# Binder mutations against a haloacid dehalogenase-like hydrolase

The target was a haloacid dehalogenase-like hydrolase from Peronosporaceae.

Target sequence: MTSRRTWRYVTLDATGTLLRPTEAPGVTYLRFWESASGQTLSSSRRAAASDALSRHFPLEFARQSRRNPNFGANDSDATAFAWWRELLLNVMKRADVADCLAHHQEQGERFTRQVYAHFARPEAWTVFADARPTLERLHALDVPMGVISNFDERLEPLLEDLELRAFFDVVTTSFAEPQMKPHASIFLSTFRQLQREDADVDVSRFLHVGDHPVKDYRAAKTLGAQAKLLWRSKKKSPSDVRENDLIATLQQVVKDI

Starting minibinder: NELIEDVLNFVFFNKSPDDMVEWLKDEGFDADDIDLEDYGDELFDALKELFSSDKSLFKRFFDKFFLNDDFFFSFSSWFGGGYTYEEFKELVE

Folding the sequences together gives this model.
């Protein structure tokens, strides 16, 4: 009697919502740098290098994303490897770890190839504990589901290897579209595929769930879709999110249905 | 300098360019004709130039867009790595 569900379709973000990297980038990058360079740092130097890499990674990611948006998506390249190679070498250079890689093209190529290959594999990622139970519940309710993610070509095979792909009728990445969240077109493209009818997309029947206040929540609300902001952090949530739209776990999506 | 660019890259990655244009108008700048296409490049370049010559304006920008009651949202929040809000605040001040 108190059911309030008005949406018929769910779309979800991937990184930060369904899955996250298993370890900090400084840990992963340093391990592959040692493998590629043949060098092993002392414990104190390893800790300092790992901290420096983790400190610089998000800044270089933001810089690279502005300089060359959307993982370098273009008509020619089937993969984002060139984009990630540039980012990885710049992070190592900025953290002052890259000296041997910069002077040894073969070691730099091995390093970048190995890191890129690593993040294509399921062991590089951790699925949040609330993800599968929530997807199983929505599936049991015959709710068609899709993924909308600012991600490169590796996402769909990765979801297969993580045994999550089968829950989704549509997996949309910004690299393949090509267009990134918060642009309306990536949402509308996915909604159209989920609706599968010749009629105009009824955006009000879609619930989008993601962890980013602008790219997920505001973008979906601006379109007229329903949205939930998944706020996993213990820090204060953004003030411009409706109280009823704020959730701490994915299970809250299915709590009242 | 590097700090200004790092802050701008991070804010542009996490915040809406429309919000930054509104802020510029509130600060008394004529921002009616700024083109927000191409990932806000025109706005980015304008802010970078302004902040290079006006440190007080830069600090007010930082306070507005890095407020503690707003989301600090980055890859680093999952692992405790990267710059924290307080570390950035110390760098700007």
């Amino acid at each position: 009697m108190t059911s309030r569900r008005t949406w018929r379709y769910v779309t979800l973000d991937a990184t930060g919502t369904l899955l996250r990297p298993t370890e900090a980038p400084g840990v992963t990058y340093l391990r592959f740098w040692e493998s590629a360079s043949g060098q092993t740092l002392s414990s104190s130097r390893r800790a300092a290098a790992s901290d420096a890499l983790s400190r610089h990674f998000p800044l270089e990611f933001a810089r690279q994303s502005r300089r060359n948006p959307n993982f370098g998506a273009n008509d020619s390249d089937a993969t984002a490897f060139a984009w990630w190679r540039e980012l990885l070498l710049n992070v190592m250079k900025r953290a002052d770890v890259a000296d041997c890689l910069a002077h040894h093209q073969e070691q730099g190529e091995r390093f970048t190839r190995q890191v890129y290959a690593h993040f294509a594999r399921p062991e590089a990622w951790t699925v949040f504990a609330d993800a599968r139970p929530t997807l199983e519940r929505l599936h049991a309710l015959d709710v068609p589901m899709g993924v909308i993610s600012n991600f490169d070509e590796r996402l769909e095979p990765l979801l297969e290897d993580l045994e999550l792909r089968a829950f989704f009728d549509v997996v949309t990445t910004s690299f393949a579209e090509p267009q990134m969240k918060p642009h309306a077109s990536i949402f509308l493209s996915t909604f159209r595929q989920l609706q599968r009818e010749d009629a105009d997309v009824d955006v009000s029947r879609f619930l989008h769930v993601g962890d980013h206040p602008v790219k997920d929540y505001r973008a979906a609300k601006t379109l007229g879709a329903q949205a939930k902001l998944l706020w996993r952090s213990k820090k204060k949530s953004p003030s411009d999110v409706r109280e009823n739209d704020l959730i701490a776990t994915l299970q809250q999506v299915v709590k009242d249905i | 300098n590097e700090l200004i660019e790092d802050v701008l890259n991070f804010v542009f990655f996490n915040k809406s360019p429309d919000d930054m244009v509104e802020w510029l108008k509130d600060e008394g700048f004529d921002a009616d004709d700024i083109d927000l296409e191409d990932y806000g490049d025109e706005l980015f370049d304008a802010l970078k130039e302004l902040f290079s010559s006006d440190k007080s304006l830069f600090k007010r920008f930082f306070d507005k867009f890095f407020l503690n009651d707003d989301f600090f949202f980055s890859f680093s929040s999952w692992f405790g790595g990267g710059y924290t809000y307080e570390e950035f605040k110390e760098l700007v001040e």

All structures and effects on binding were computed predictions, not measurements.

## 1. Lys15Met

Predicted affinity fell with Lys15Met, and the starting sequence remained the working design. Both side chains only grazed target Val214, so the local contacts explained little. Elsewhere, binder Tyr39 lost its backbone hydrogen bond to target Arg66 and its packing against Pro69.

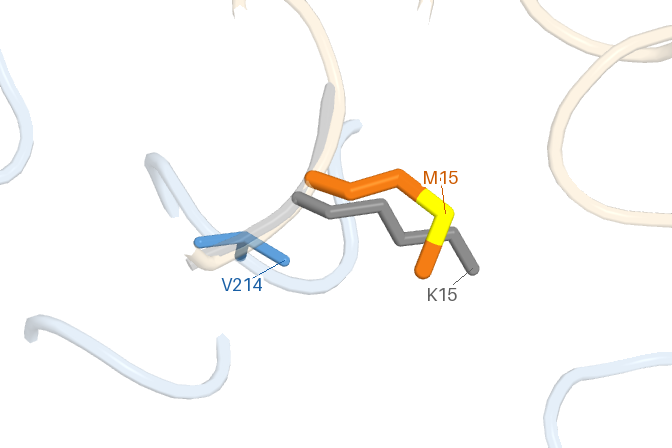
Lys15Met near target Val214, with the old side chain gray, the new one orange and target residues blue. The close-ups each come from a single predicted structure, whose polar contacts are dashed; the text counts only contacts that most of the models share.

## 2. Thr84Ile

Thr84Ile left the modelled interaction about as strong and was not kept. Threonine had made no steady contact, whereas isoleucine met target Pro58 and Leu59 in a shifted pose. This hydrophobic pairing alone was evidently not enough.

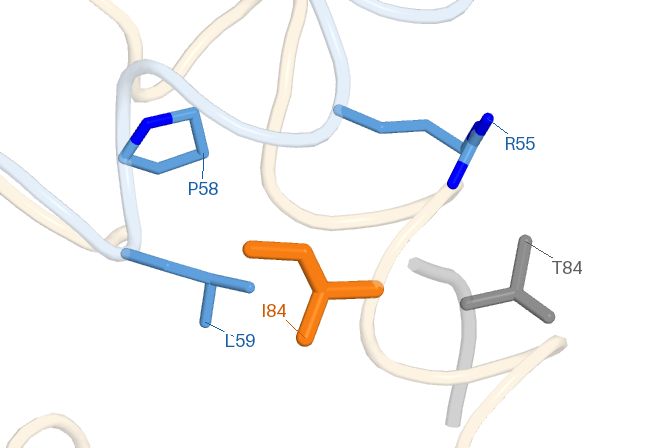
Thr84Ile with target Arg55, Pro58 and Leu59.

## 3. Phe12Tyr/Phe13Tyr/Tyr39Asn

Phe12Tyr/Phe13Tyr/Tyr39Asn was computed to be unfavorable and was dropped. Tyr13 preserved the contacts of Phe13, but as the pose shifted, Tyr12 came off target Arg66 and Asn39 only brushed Arg66 and Pro69. A looser hold on that arginine was a plausible cause.

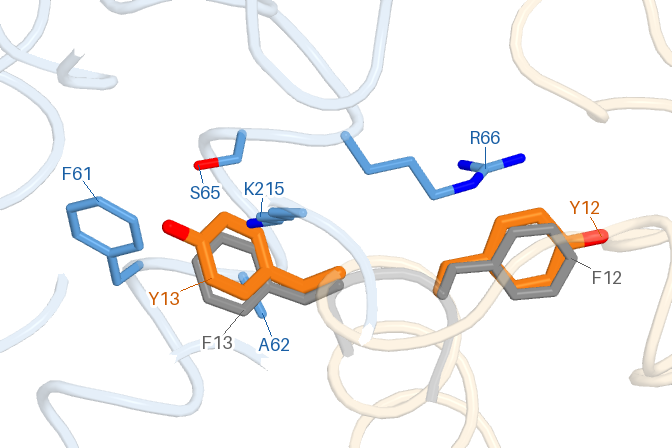
Phe13Tyr and Phe12Tyr with target Phe61, Ala62, Ser65, Arg66 and Lys215.

## 4. Phe71Val

Phe71Val was predicted to be harmless, though no improvement, and was set aside. Phenylalanine had rested against target Trp231, which the shorter valine hardly reached. That aromatic contact appeared dispensable.

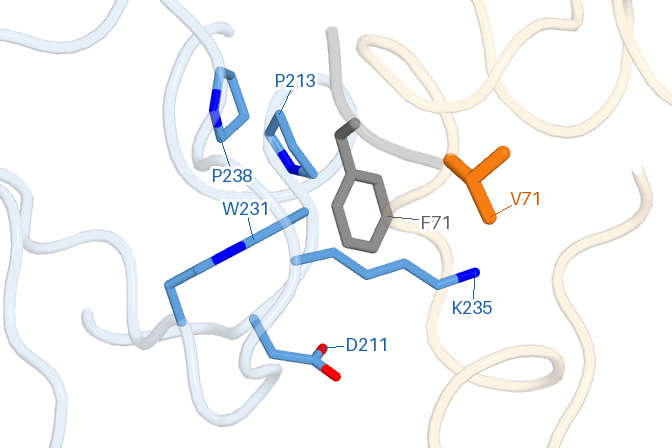
Phe71Val with target Trp231 and its neighbors.

## 5. Phe13Glu/Phe71Val/Phe79Pro

Predicted affinity fell sharply with Phe13Glu/Phe71Val/Phe79Pro, which was rejected. The binder could not be placed reliably. Since Phe71Val had been tolerated alone, the likelier causes were a charge facing nonpolar target Phe61 and Ala62, or loss of the ring lying along target Pro21 to Ala24.

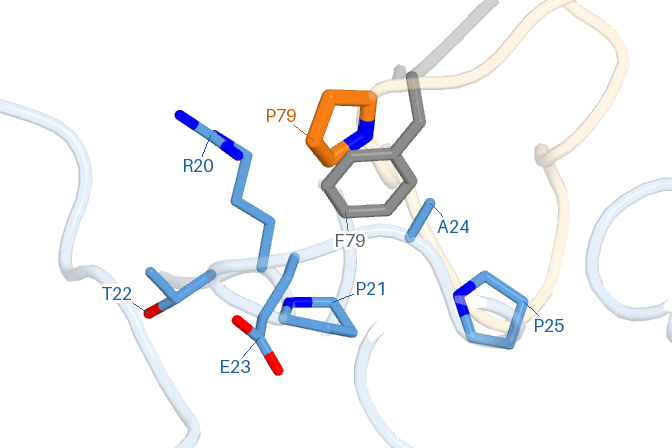
Phe79Pro with target Arg20 to Pro25.

## 6. Ser16Arg/Phe73Trp/Phe79Ser

Ser16Arg/Phe73Trp/Phe79Ser was predicted to be very harmful and was discarded. No dependable binding pose emerged. Binder Ser16 and Phe73 had been marginal to the interface, while Phe79 had covered a target loop. Losing that ring may have mattered, as might placing arginine near target Arg218.

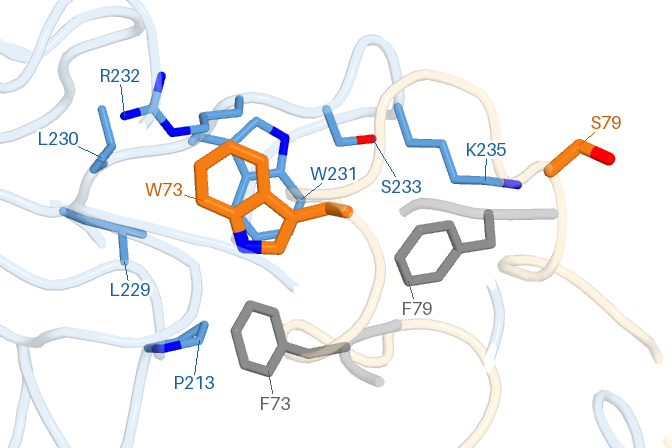
Phe73Trp and Phe79Ser, overlaid on the earlier pose, with target Pro213, Trp231 and Lys235 among the residues drawn.

## 7. Asp6Val/Asp69Lys/Trp78Leu

The modelled interaction became much weaker with Asp6Val/Asp69Lys/Trp78Leu, so the starting sequence stayed. The pose was again uncertain. Binder Asp6 had formed salt bridges with target Arg63 and Arg94, Asp69 had lain near Lys236, and Trp78 had covered Thr15, Gly16, Arg20 and Pro21. Lost charge pairing and reduced packing could both have contributed.

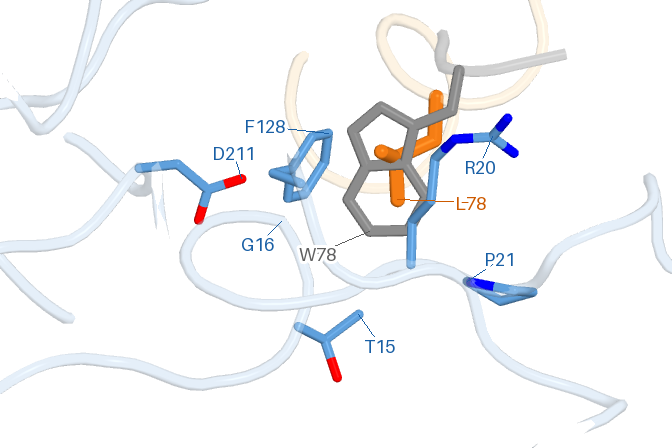
Trp78Leu with target Thr15, Gly16, Arg20 and Pro21.

## 8. Phe10Leu/Phe13Leu/Thr84Ile

Predicted affinity rose with Phe10Leu/Phe13Leu/Thr84Ile, which became the working design. In a shifted pose, Leu10 settled against target Leu59 and Ala62, which Phe10 had only skimmed. Leu13 gave up target Ser65 but kept Phe61, Ala62 and the backbone hydrogen bond to Lys215. Ile84 met target Arg55, Pro58 and Leu59.

Because Thr84Ile alone had been neutral, the gain probably needed one or both leucines, whose smaller side chains may have fitted the target helix better.

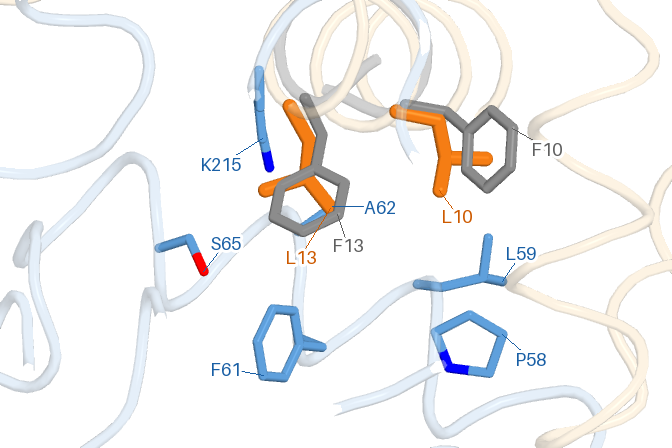
Phe13Leu and Phe10Leu with target Pro58, Leu59, Phe61, Ala62, Ser65 and Lys215.

## 9. Gly80Ala

Gly80Ala made no clear difference to predicted affinity and was not retained. With or without the methyl group, this loop position just brushed target Ser54. Binder Phe71 lost contact with target Trp231, again at no evident cost.

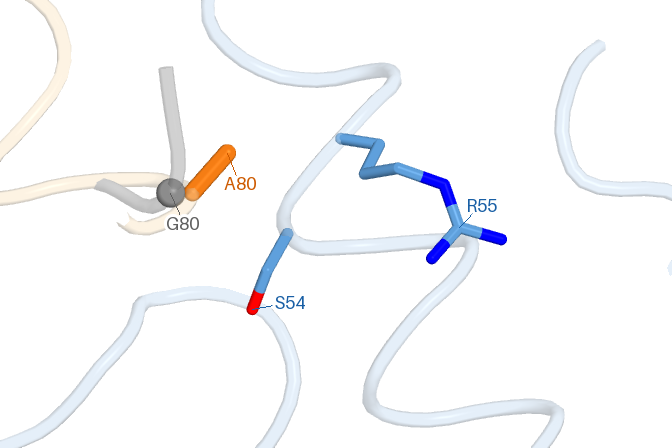
Gly80Ala with target Ser54 and Arg55.

## 10. Tyr83Glu

Tyr83Glu was computed to be neutral and was left out. Tyrosine had leaned on target Arg55, while glutamate, despite its complementary charge, scarcely reached it. That packing seemed to contribute little.

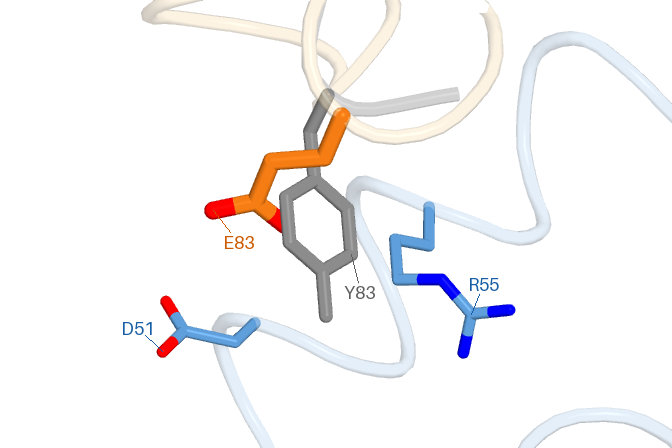
Tyr83Glu with target Asp51 and Arg55.

## 11. Asn68Lys

The modelled interaction got stronger with Asn68Lys, which joined the working design. Asparagine had no steady partner and lysine only grazed target Lys235, so any benefit was probably indirect. Binder Asp70 released target Trp231, Lys235 and Lys236, while Phe75 gained target Phe57 and Phe79 gained Glu23 and Ala24. The loop may have resettled in favor of its aromatic contacts.

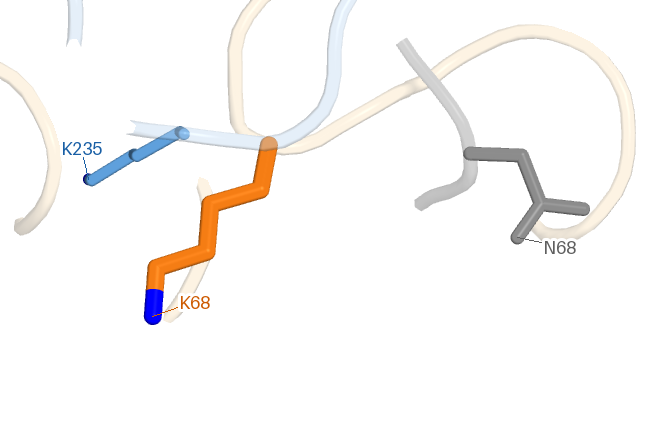
Asn68Lys near target Lys235, with the old binder overlaid on the new pose.

## 12. Phe73Tyr/Gly82Asp/Tyr83Glu

Predicted affinity held level with Phe73Tyr/Gly82Asp/Tyr83Glu, and the working design was unchanged. None of the old residues had a steady contact. Tyr73 now lay against target Trp231 and Lys235, and Asp82 and Glu83 formed salt bridges with Lys235 and Arg55, respectively. Such pairs may barely repay the cost of displacing water.

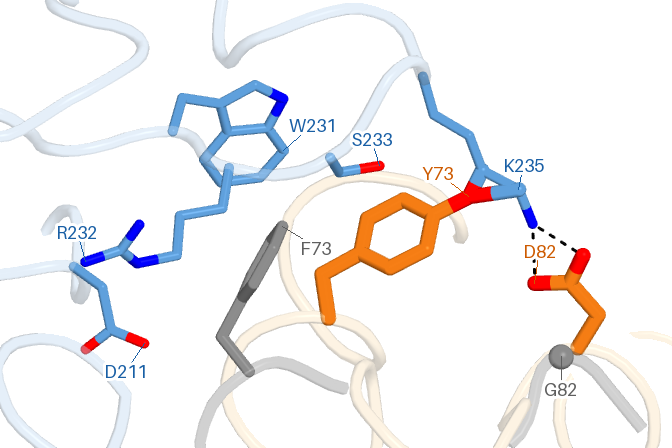
Phe73Tyr and Gly82Asp with target Asp211, Trp231, Arg232, Ser233 and Lys235.

## 13. Asn9Asp

Asn9Asp was predicted to be harmful and was not adopted. Aspartate kept asparagine's packing against target Ala62 and Arg63 and added a salt bridge to Arg66, but binder Tyr39 lost its backbone hydrogen bond to that arginine. The new charge may have drawn Arg66 out of a better arrangement.

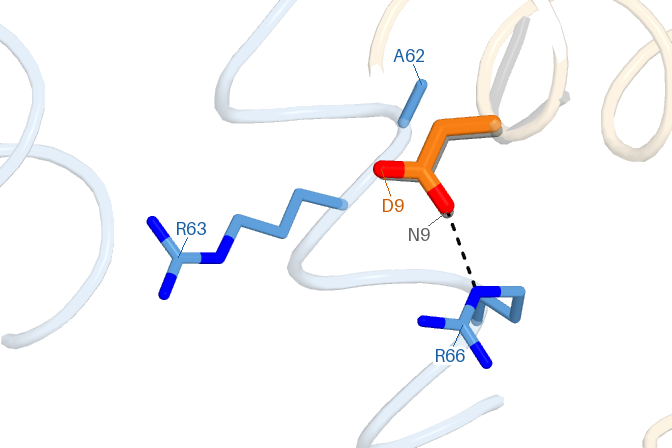
Asn9Asp with target Ala62, Arg63 and Arg66.

## 14. Leu13Phe/Tyr39Phe/Leu91Phe

Leu13Phe/Tyr39Phe/Leu91Phe was computed to be strongly unfavorable and was dropped. Phe13 regained target Ser65, and position 91 stayed off the interface. The pose shifted, Phe39 lost tyrosine's contacts with target Arg66 and Pro69, and the loop contacts gained with Asn68Lys disappeared. No single mutation could be blamed.

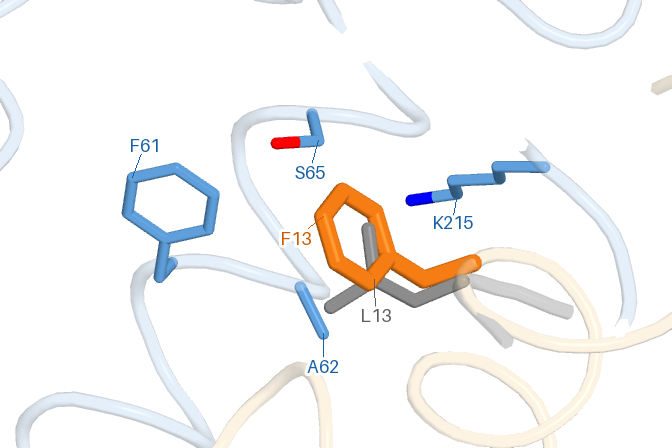
Leu13Phe with target Phe61, Ala62, Ser65 and Lys215.

## 15. Leu10Tyr/Phe12Trp/Leu13Trp

With Leu10Tyr/Phe12Trp/Leu13Trp, predicted affinity fell steeply, and the mutations were rejected. Trp12 stayed on target Arg66 and Trp13 reached further, to Met180, but Tyr10 lost Leu59 and only skimmed Ala62. Binder Tyr39 left target Arg66 and Pro69. The larger rings may have crowded the interface.

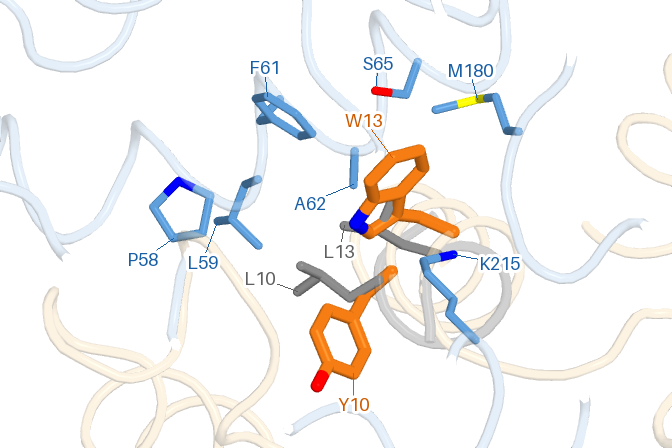
Leu13Trp and Leu10Tyr with target Leu59, Phe61, Ala62, Met180 and Lys215.

## 16. Asn9Glu/Phe12Trp/Asn14Val

The modelled interaction was far weaker with Asn9Glu/Phe12Trp/Asn14Val, which was not kept. Glu9 left target Ala62 and formed a salt bridge with Arg66, where Trp12 still packed. Val14 could not replace asparagine's hydrogen bond to target His212. The pose shifted and, as with Asn9Asp, binder Tyr39 lost its bond to Arg66.

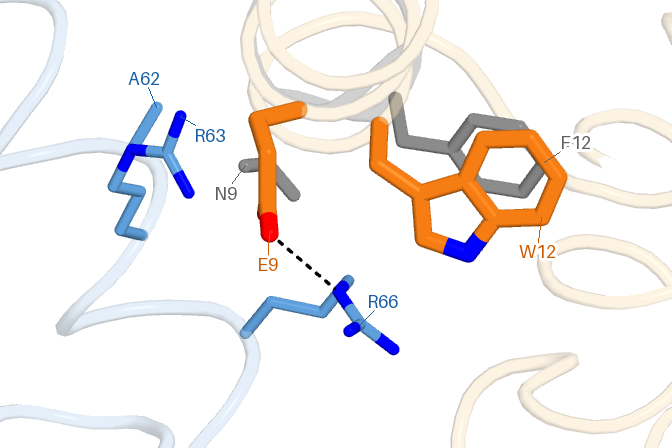
Asn9Glu and Phe12Trp with target Ala62, Arg63 and Arg66.

## What the target wants

The best design was design 11, carrying Phe10Leu/Phe13Leu/Asn68Lys/Thr84Ile. It was predicted to bind far better than the start, with a confidently modelled interface.

Final sequence: NELIEDVLNLVFLNKSPDDMVEWLKDEGFDADDIDLEDYGDELFDALKELFSSDKSLFKRFFDKFFLKDDFFFSFSSWFGGGYIYEEFKELVE

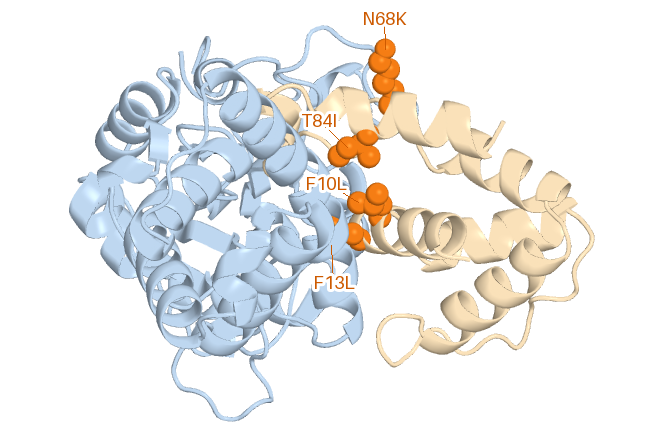
The final complex, with the target pale blue, the binder pale orange and mutated side chains as orange spheres.

The predictions favored moderately sized hydrophobic residues against the target helix bearing Pro58, Leu59, Phe61 and Ala62: leucines at binder positions 10 and 13, accompanied by Ile84 and Phe88. They also favored lysine at 68 and keeping the loop aromatics, with Phe75 on target Phe57 and Phe61, Trp78 on Gly16 and Arg20, and Phe79 along Pro21 to Ala24. Support for those aromatics was indirect, since none was mutated alone.

Target Arg66 was held by binder Phe12, Tyr39, Asp41 and Phe44, and every unfavorable design with an interpretable pose had lost the Tyr39 backbone bond to it. The best design also retained acidic Glu2 and Asp6 at target Arg94, Asp19 at Arg218, and polar Asn14 at His212.

Extra contacts at binder positions 73, 82 and 83 brought no predicted gain. The predictions argued against an acid in place of neutral Asn9, larger rings at 10, 12 and 13 together, and combinations that removed Trp78 or Phe79 or disturbed Tyr39.